# Reading a nanobody interface with a bacterial FeoA protein

The target, a bacterial FeoA family protein: MAELKLDDLRTGEKGKIVKILGNGSFRIRLMELGFVPGAEVKVVRYAPLKDPVEYEIKGYHITLRHEEAAQILVKKLD

The starting binder, a 113-residue nanobody: DVQLVESGGGLVQPGGSLRLSCAASESSFSLKAMAWYRQGPGEQRELVAVITSDGMAAYADSVKGRFTISRDNAKNMVYLLMSNLRPEDTAVYYCNRFRKDPWGQGTQVTVSS

Co-folded model of the target and the binder:
Amino acid sequence: MAELKLDDLRTGEKGKIVKILGNGSFRIRLMELGFVPGAEVKVVRYAPLKDPVEYEIKGYHITLRHEEAAQILVKKLD
Amino acid sequence: DVQLVESGGGLVQPGGSLRLSCAASESSFSLKAMAWYRQGPGEQRELVAVITSDGMAAYADSVKGRFTISRDNAKNMVYLLMSNLRPEDTAVYYCNRFRKDPWGQGTQVTVSS
Repeated sequence: MAELKLDDLRTGEKGKIVKILGNGSFRIRLMELGFVPGAEVKVVRYAPLKDPVEYEIKGYHITLRHEEAAQILVKKLD
Repeated sequence: DVQLVESGGGLVQPGGSLRLSCAASESSFSLKAMAWYRQGPGEQRELVAVITSDGMAAYADSVKGRFTISRDNAKNMVYLLMSNLRPEDTAVYYCNRFRKDPWGQGTQVTVSS
């Protein structure tokens, strides 16, 4: 199955978290927020300039820049 | 084993504000993400807000822009400042570590004219 970066998903698409690459503090914070293997994340909207992007995960919304979302590997859900 | 006590609920008019408090045991509080949840009449429990151990916050879409979660790790406290309250915010509010089941009695918030 193909792995994608989270920032490759378009509005309305969903992914299942595989892992977070990132540095120690960013990765730790996202894991605290439930960005763990198997968690489902959905793209809610792109900002007008296409960055940042709003996501829904674990019952909350969070905004990530493309460079941040690119550190999160997912498998796209159909 | 962390003990959590919610307080600060009450009856408030639509458009009003209320601040909830959550007192936690000292042991591992500062190392954990904490959250507020709510359960309205006949509804499933839902996440309201979450805050990381170092203060990064995120919110359910229904409360974003109106509610603010904060923490004071020195006092082992978590707070939820609720502004511009609506009747739909009526619920029992619970605090706990993020993704742990609520275990306290909660604090009732009722928004009614």

The site on the target combines a helical patch (Arg29, Glu32, Leu33), strand residues (Arg45, Glu54, Tyr60, His61, Ile62) and loop residues (Gly34, Lys58, Gly59). The nanobody meets it mainly through CDR2, with help from CDR3 and the framework. Numbering runs sequentially along each chain, without an antibody scheme.

All structures and binding effects here are computed predictions, and none is an experimental measurement. Each variant is built from the best design so far and compared with it.

## CDR3 and the surface around target Lys58 and Tyr60

Binder Arg99 rests against target Lys58, placing two positive charges close together. What does R99E do?

Prediction: The variant is a far better predicted binder and becomes the best design so far. Glu99 keeps the contact with target Lys58 and adds a salt bridge, so the gain probably comes from turning repulsion into attraction.

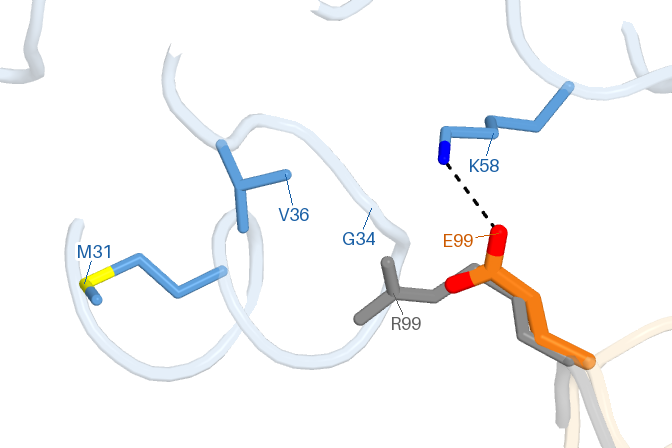
R99E is shown near target Lys58 and Gly34, with the old side chain gray, the new one orange and target residues blue. Only one of the repeated predictions is pictured each time, with dashes for its possible hydrogen bonds; the discussion ignores those that don't recur across predictions.

Binder Phe98 lies against target Leu33 and Tyr60. How does the smaller, polar side chain of F98N fare?

Prediction: It ranks far lower, and Phe98 stays. The binder cannot be placed reliably on the target. An amide is probably a poor substitute for a broad, nonpolar ring on this surface.

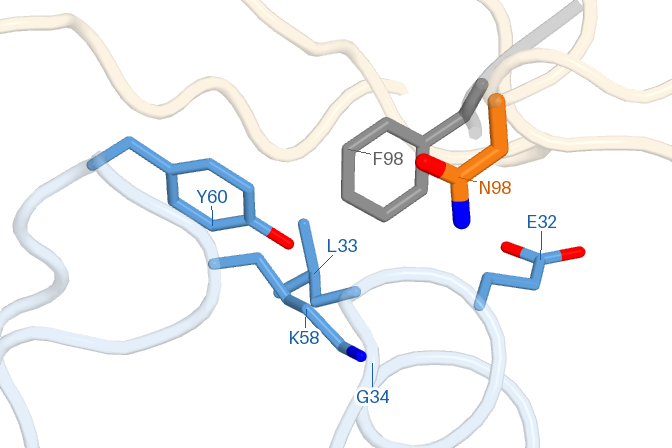
F98N is shown with target Leu33, Lys58 and Tyr60.

In CDR2, binder Val50 touches the same target pair, Leu33 and Tyr60. What follows when V50L adds one carbon?

Prediction: The change is predicted to be strongly deleterious and is dropped. Leu50 still touches both residues, but binder Leu47 loses its contact with target Gly59. The longer side chain may disturb the neighbouring fit.

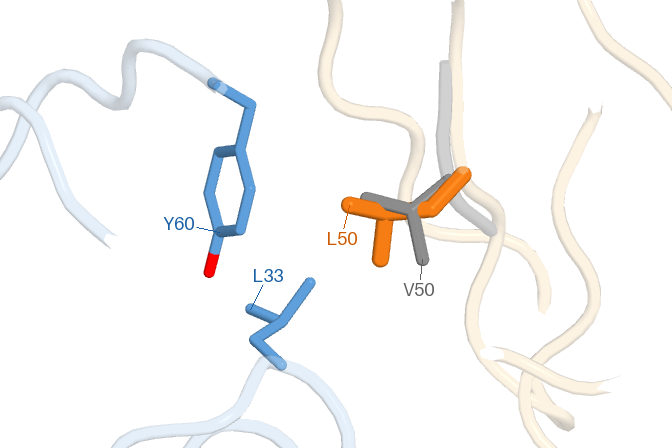
V50L is shown beside target Leu33 and Tyr60.

Binder Glu99 forms a salt bridge with target Lys58. What happens with E99D, which keeps the charge on a shorter side chain?

Prediction: This is a poorer predicted binder, so Glu99 remains. Asp99 only grazes target Lys58 and the salt bridge is gone, suggesting that reach matters along with charge.

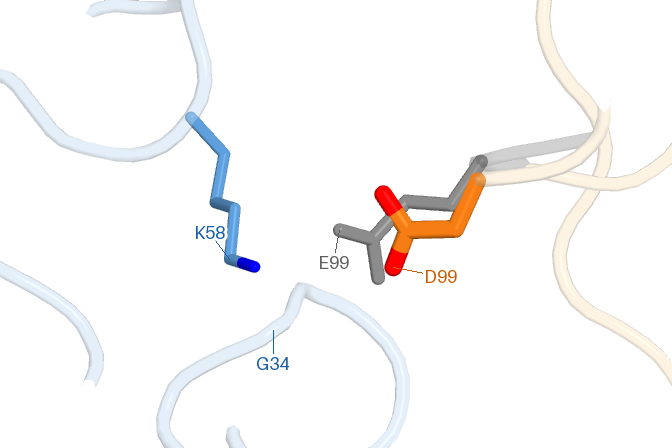
E99D is shown with target Gly34 and Lys58.

## CDR2 across the target's helix and strand

Binder Asp54 sits against target Arg29 and forms a salt bridge with it. How does the neutral serine of D54S compare?

Prediction: The variant ranks far lower and is set aside. No dependable bound arrangement emerges, plausibly because serine cannot supply the negative charge that pairs with target Arg29.

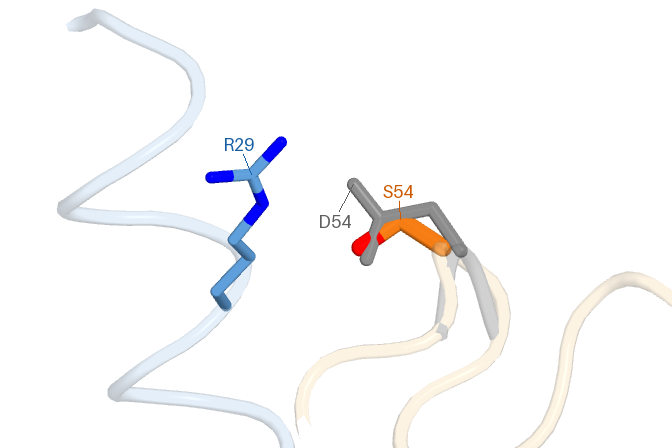
D54S is overlaid on the earlier design's pose, beside target Arg29.

Binder Ala58 touches target Tyr60. What is the effect of adding a hydroxyl through A58S?

Prediction: The result is a far poorer predicted binder, and Ala58 is kept. The complex is too uncertain for contacts to be read. One possibility is that the hydroxyl becomes buried without a hydrogen-bond partner.

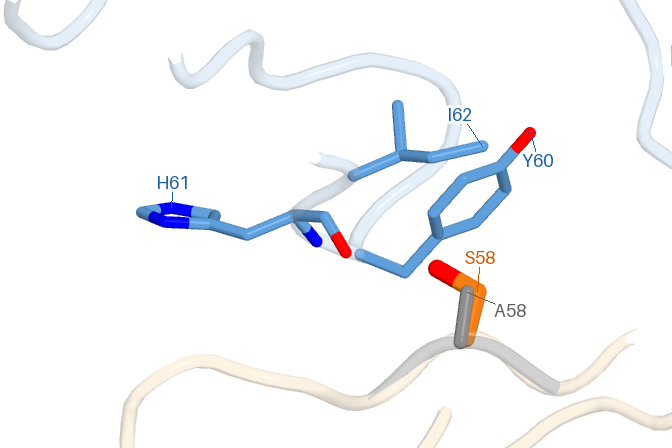
A58S is overlaid on the earlier pose, with target Tyr60, His61 and Ile62.

Binder Val50, Ala58 and Phe98 all contact target Tyr60, and the valine and phenylalanine also meet target Leu33. What if V50W, A58Y and F98W put larger aromatics at all three?

Prediction: Together they are predicted to be strongly deleterious, and none is kept. The binding geometry is unresolved. Crowding seems likely, though this variant cannot show how much each change contributes.

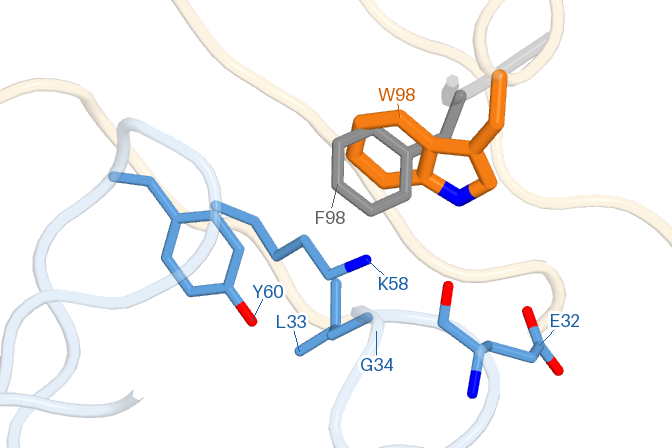
F98W is overlaid on the earlier pose, near target Leu33 and Tyr60.

In the best design so far, binder Thr52 nestles against target Arg29, Glu32 and Leu33. How does the larger, nonpolar side chain of T52L do?

Prediction: It ranks far lower, leaving Thr52 in place. The variant has no reliable placement, perhaps because leucine needs more room than the target helix allows.

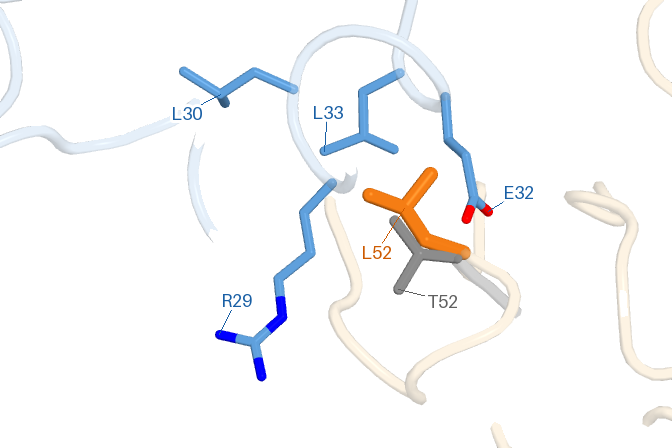
T52L is overlaid on the earlier pose, with target Arg29, Glu32 and Leu33.

## The three CDRs around target Glu32, Leu33 and Tyr60

Binder Ala33 in CDR1 touches target Glu32, binder Tyr59 shares a backbone hydrogen bond with target His61, and binder Glu99 pairs with target Lys58. What comes of combining A33V, Y59E and E99I?

Prediction: This is a far poorer predicted binder, and all three changes are discarded. Its contacts cannot be assigned with confidence. Isoleucine cannot form the salt bridge, which may contribute, but the other changes could also be responsible.

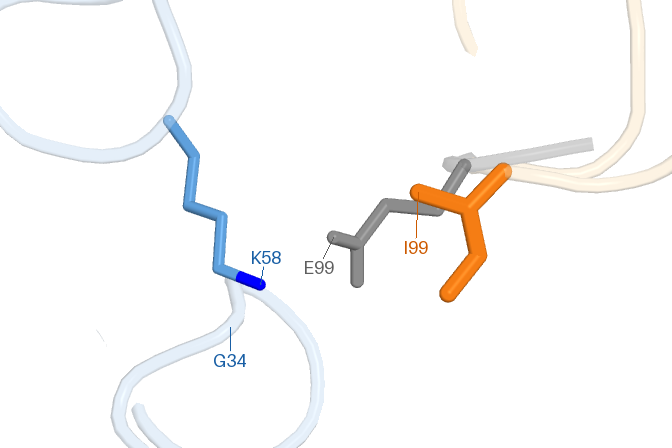
E99I is overlaid on the earlier pose, near target Gly34 and Lys58.

Binder Val50 lies against target Leu33 and Tyr60. What does V50W do on its own?

Prediction: The variant ranks far lower, so Val50 stays. No trustworthy complex is obtained. Since leucine also fares badly here, the space probably suits a compact side chain.

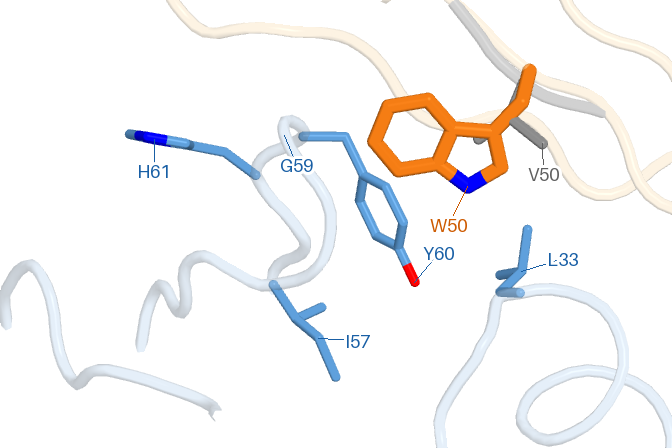
V50W is overlaid on the earlier pose, with target Leu33, Gly59 and Tyr60.

The ring of binder Phe98 meets target Leu33 and Tyr60. Where does F98S, with its small hydroxyl side chain, rank?

Prediction: It ranks far lower and is not adopted. As with asparagine, the binder's position becomes uncertain, consistent with a loss of nonpolar contact.

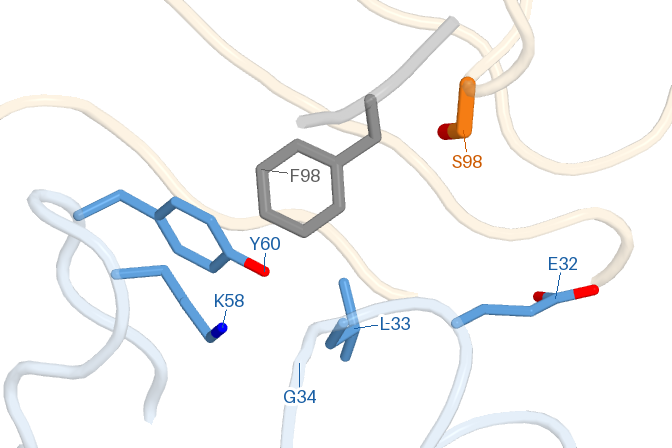
F98S is shown with target Leu33, Lys58 and Tyr60.

Binder Ala33 contacts target Glu32. What happens when A33I replaces its methyl group with a branched chain?

Prediction: The change is predicted to be strongly deleterious, and Ala33 remains. The modelled complex is unreliable, but a reasonable guess is that isoleucine crowds the target helix.

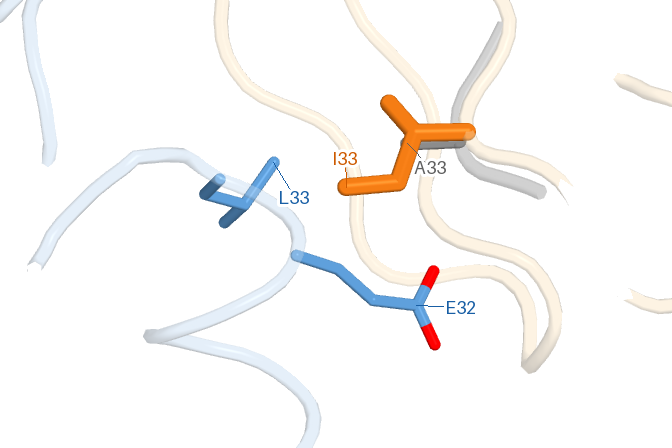
A33I is overlaid on the earlier pose, beside target Glu32 and Leu33.

F98L removes the ring that binder Phe98 sets against target Leu33 and Tyr60, while keeping the position hydrophobic. How does it compare?

Prediction: Leucine gives a far poorer predicted binder, so Phe98 is retained. Again no convincing bound arrangement appears. Taken with asparagine and serine, this suggests that the ring's size and flat shape matter beyond hydrophobicity alone.

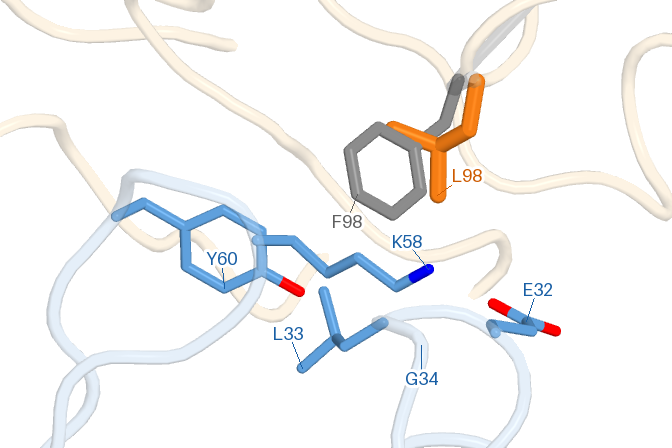
F98L is shown near target Leu33 and Tyr60.

## Along the helix at target Arg29 and Glu32

Binder Thr52 touches target Arg29, Glu32 and Leu33, whereas binder Leu31 and Asp101 make no consistent target contact. What do L31G, T52A and D101T do together?

Prediction: The variant ranks higher, and all three changes enter the best design so far. Gly31 just brushes target Glu32, Ala52 rests only on target Leu33, and Thr101 has no lasting target contact. These contacts do not readily explain the gain. Smaller side chains may ease the fit against the helix, but no single change can be credited.

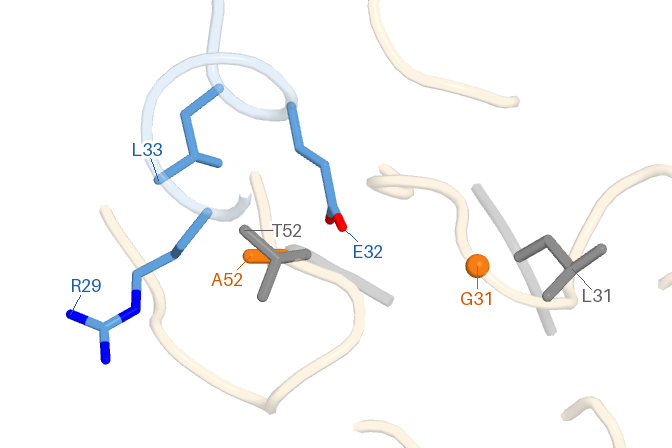
T52A and L31G are shown with target Arg29, Glu32 and Leu33.

Binder Met56 now lies against target Arg29 and Ile62. What follows from M56Y, which brings a ring tipped with a hydroxyl?

Prediction: It is a far poorer predicted binder and is rejected. Tyr56 contacts target Ser25, Ile28, Arg29 and Glu32, hydrogen bonding to the last, but leaves target Ile62. Binder Asp54 loses its packing against target Arg29, and binder Lys64 is no longer near target Arg45. The hydroxyl may favor a shifted arrangement that costs more than the new bond returns.

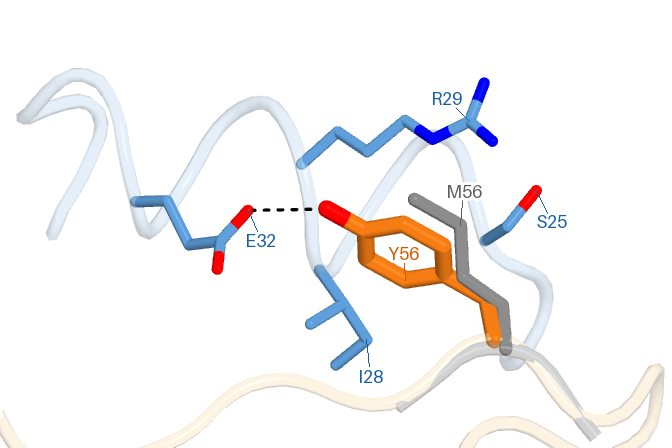
M56Y is shown with target Ser25, Ile28, Arg29 and Glu32, with the old binder overlaid on the new pose.

Binder Ser53 hydrogen bonds to target Glu32 through both backbone and side chain. What is the effect of S53Y?

Prediction: The variant ranks lower, and Ser53 stays. Tyr53 keeps only the backbone bond, probably because its hydroxyl sits too far out to replace that of serine.

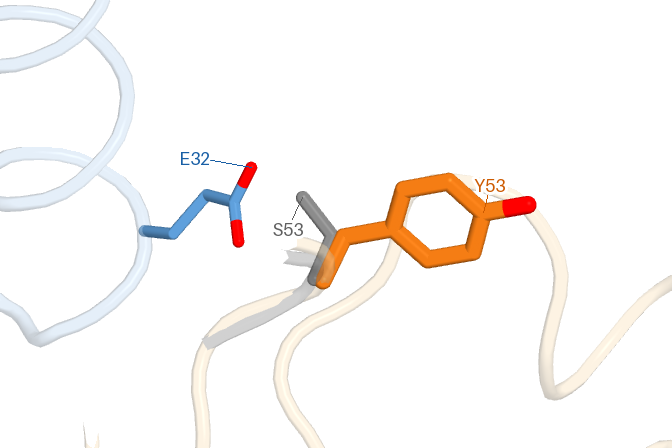
S53Y is shown beside target Glu32.

Binder Met56 still contacts target Arg29 and Ile62. How does M56F, a ring without a hydroxyl, fare?

Prediction: The change is predicted to be beneficial and joins the best design so far. Phe56 keeps both contacts and also reaches target Leu33. The contrast with tyrosine suggests that a ring suits this spot provided its tip is nonpolar.

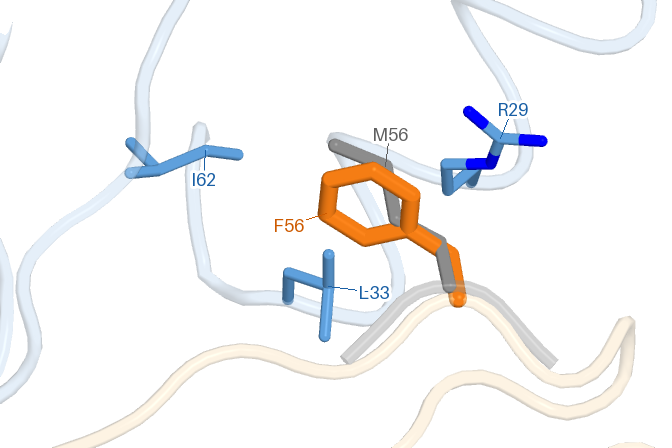
M56F is shown with target Arg29, Leu33 and Ile62.

Binder Val50 touches target Leu33 and Tyr60, binder Ser53 hydrogen bonds to target Glu32, and binder Ala58 meets target Tyr60. What results from V50L, S53K and A58W together?

Prediction: The combination ranks far lower and is not carried forward. Its placement on the target is uncertain. V50L is already unfavorable alone in an earlier design, and the other changes may add crowding or cost a hydrogen bond.

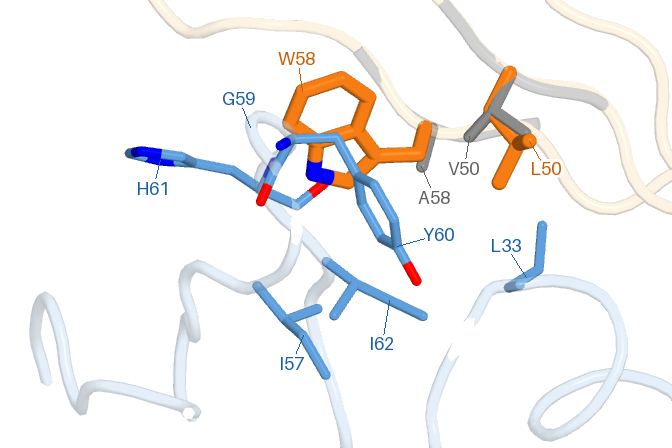
A58W and V50L are overlaid on the earlier pose, with target Leu33, Tyr60 and Ile62.

## The whole interface

The best design overall carries L31G, T52A, M56F, R99E and D101T. It is a far better predicted binder than the start, and its interface is modelled with confidence.

Its sequence: DVQLVESGGGLVQPGGSLRLSCAASESSFSGKAMAWYRQGPGEQRELVAVIASDGFAAYADSVKGRFTISRDNAKNMVYLLMSNLRPEDTAVYYCNRFEKTPWGQGTQVTVSS

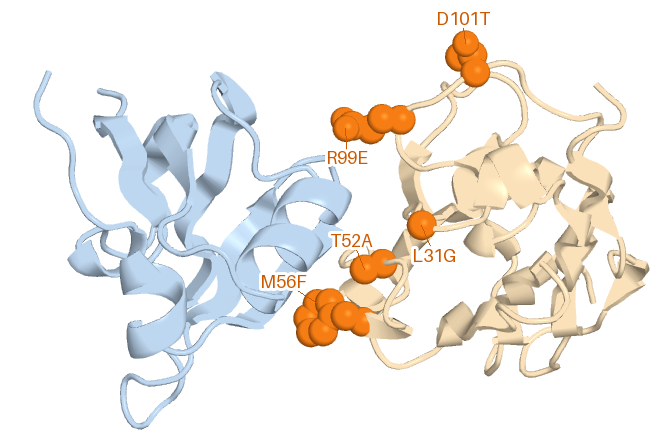
The final complex is shown with the target pale blue, the binder pale orange and side chains that differ from the start as orange spheres.

The predictions favor a closely fitted nonpolar core over target Leu33, Tyr60 and Ile62. On the binder, this means phenylalanine at positions 56 and 98, with compact Val50 and Ala58. Small side chains also appear to suit binder positions 33 and 52 against the helix, although the support for Ala52 comes from a combined change.

Around this core, the predictions favor polar partners of suitable length: binder Glu99 for target Lys58, binder Asp54 for target Arg29, and binder Ser53 for target Glu32. Binder Leu47 against target Gly59 and Tyr60, the backbone bond from binder Tyr59 to target His61, and the salt bridge from binder Lys64 to target Glu54 also persist, though none is tested alone.

On the binder, the predictions argue against extra bulk at positions 33, 50, 52 and 53, hydroxyl groups at 56 and 58, loss of the ring at 98, loss of the acid at 54, and a positive charge or shortened acid at 99.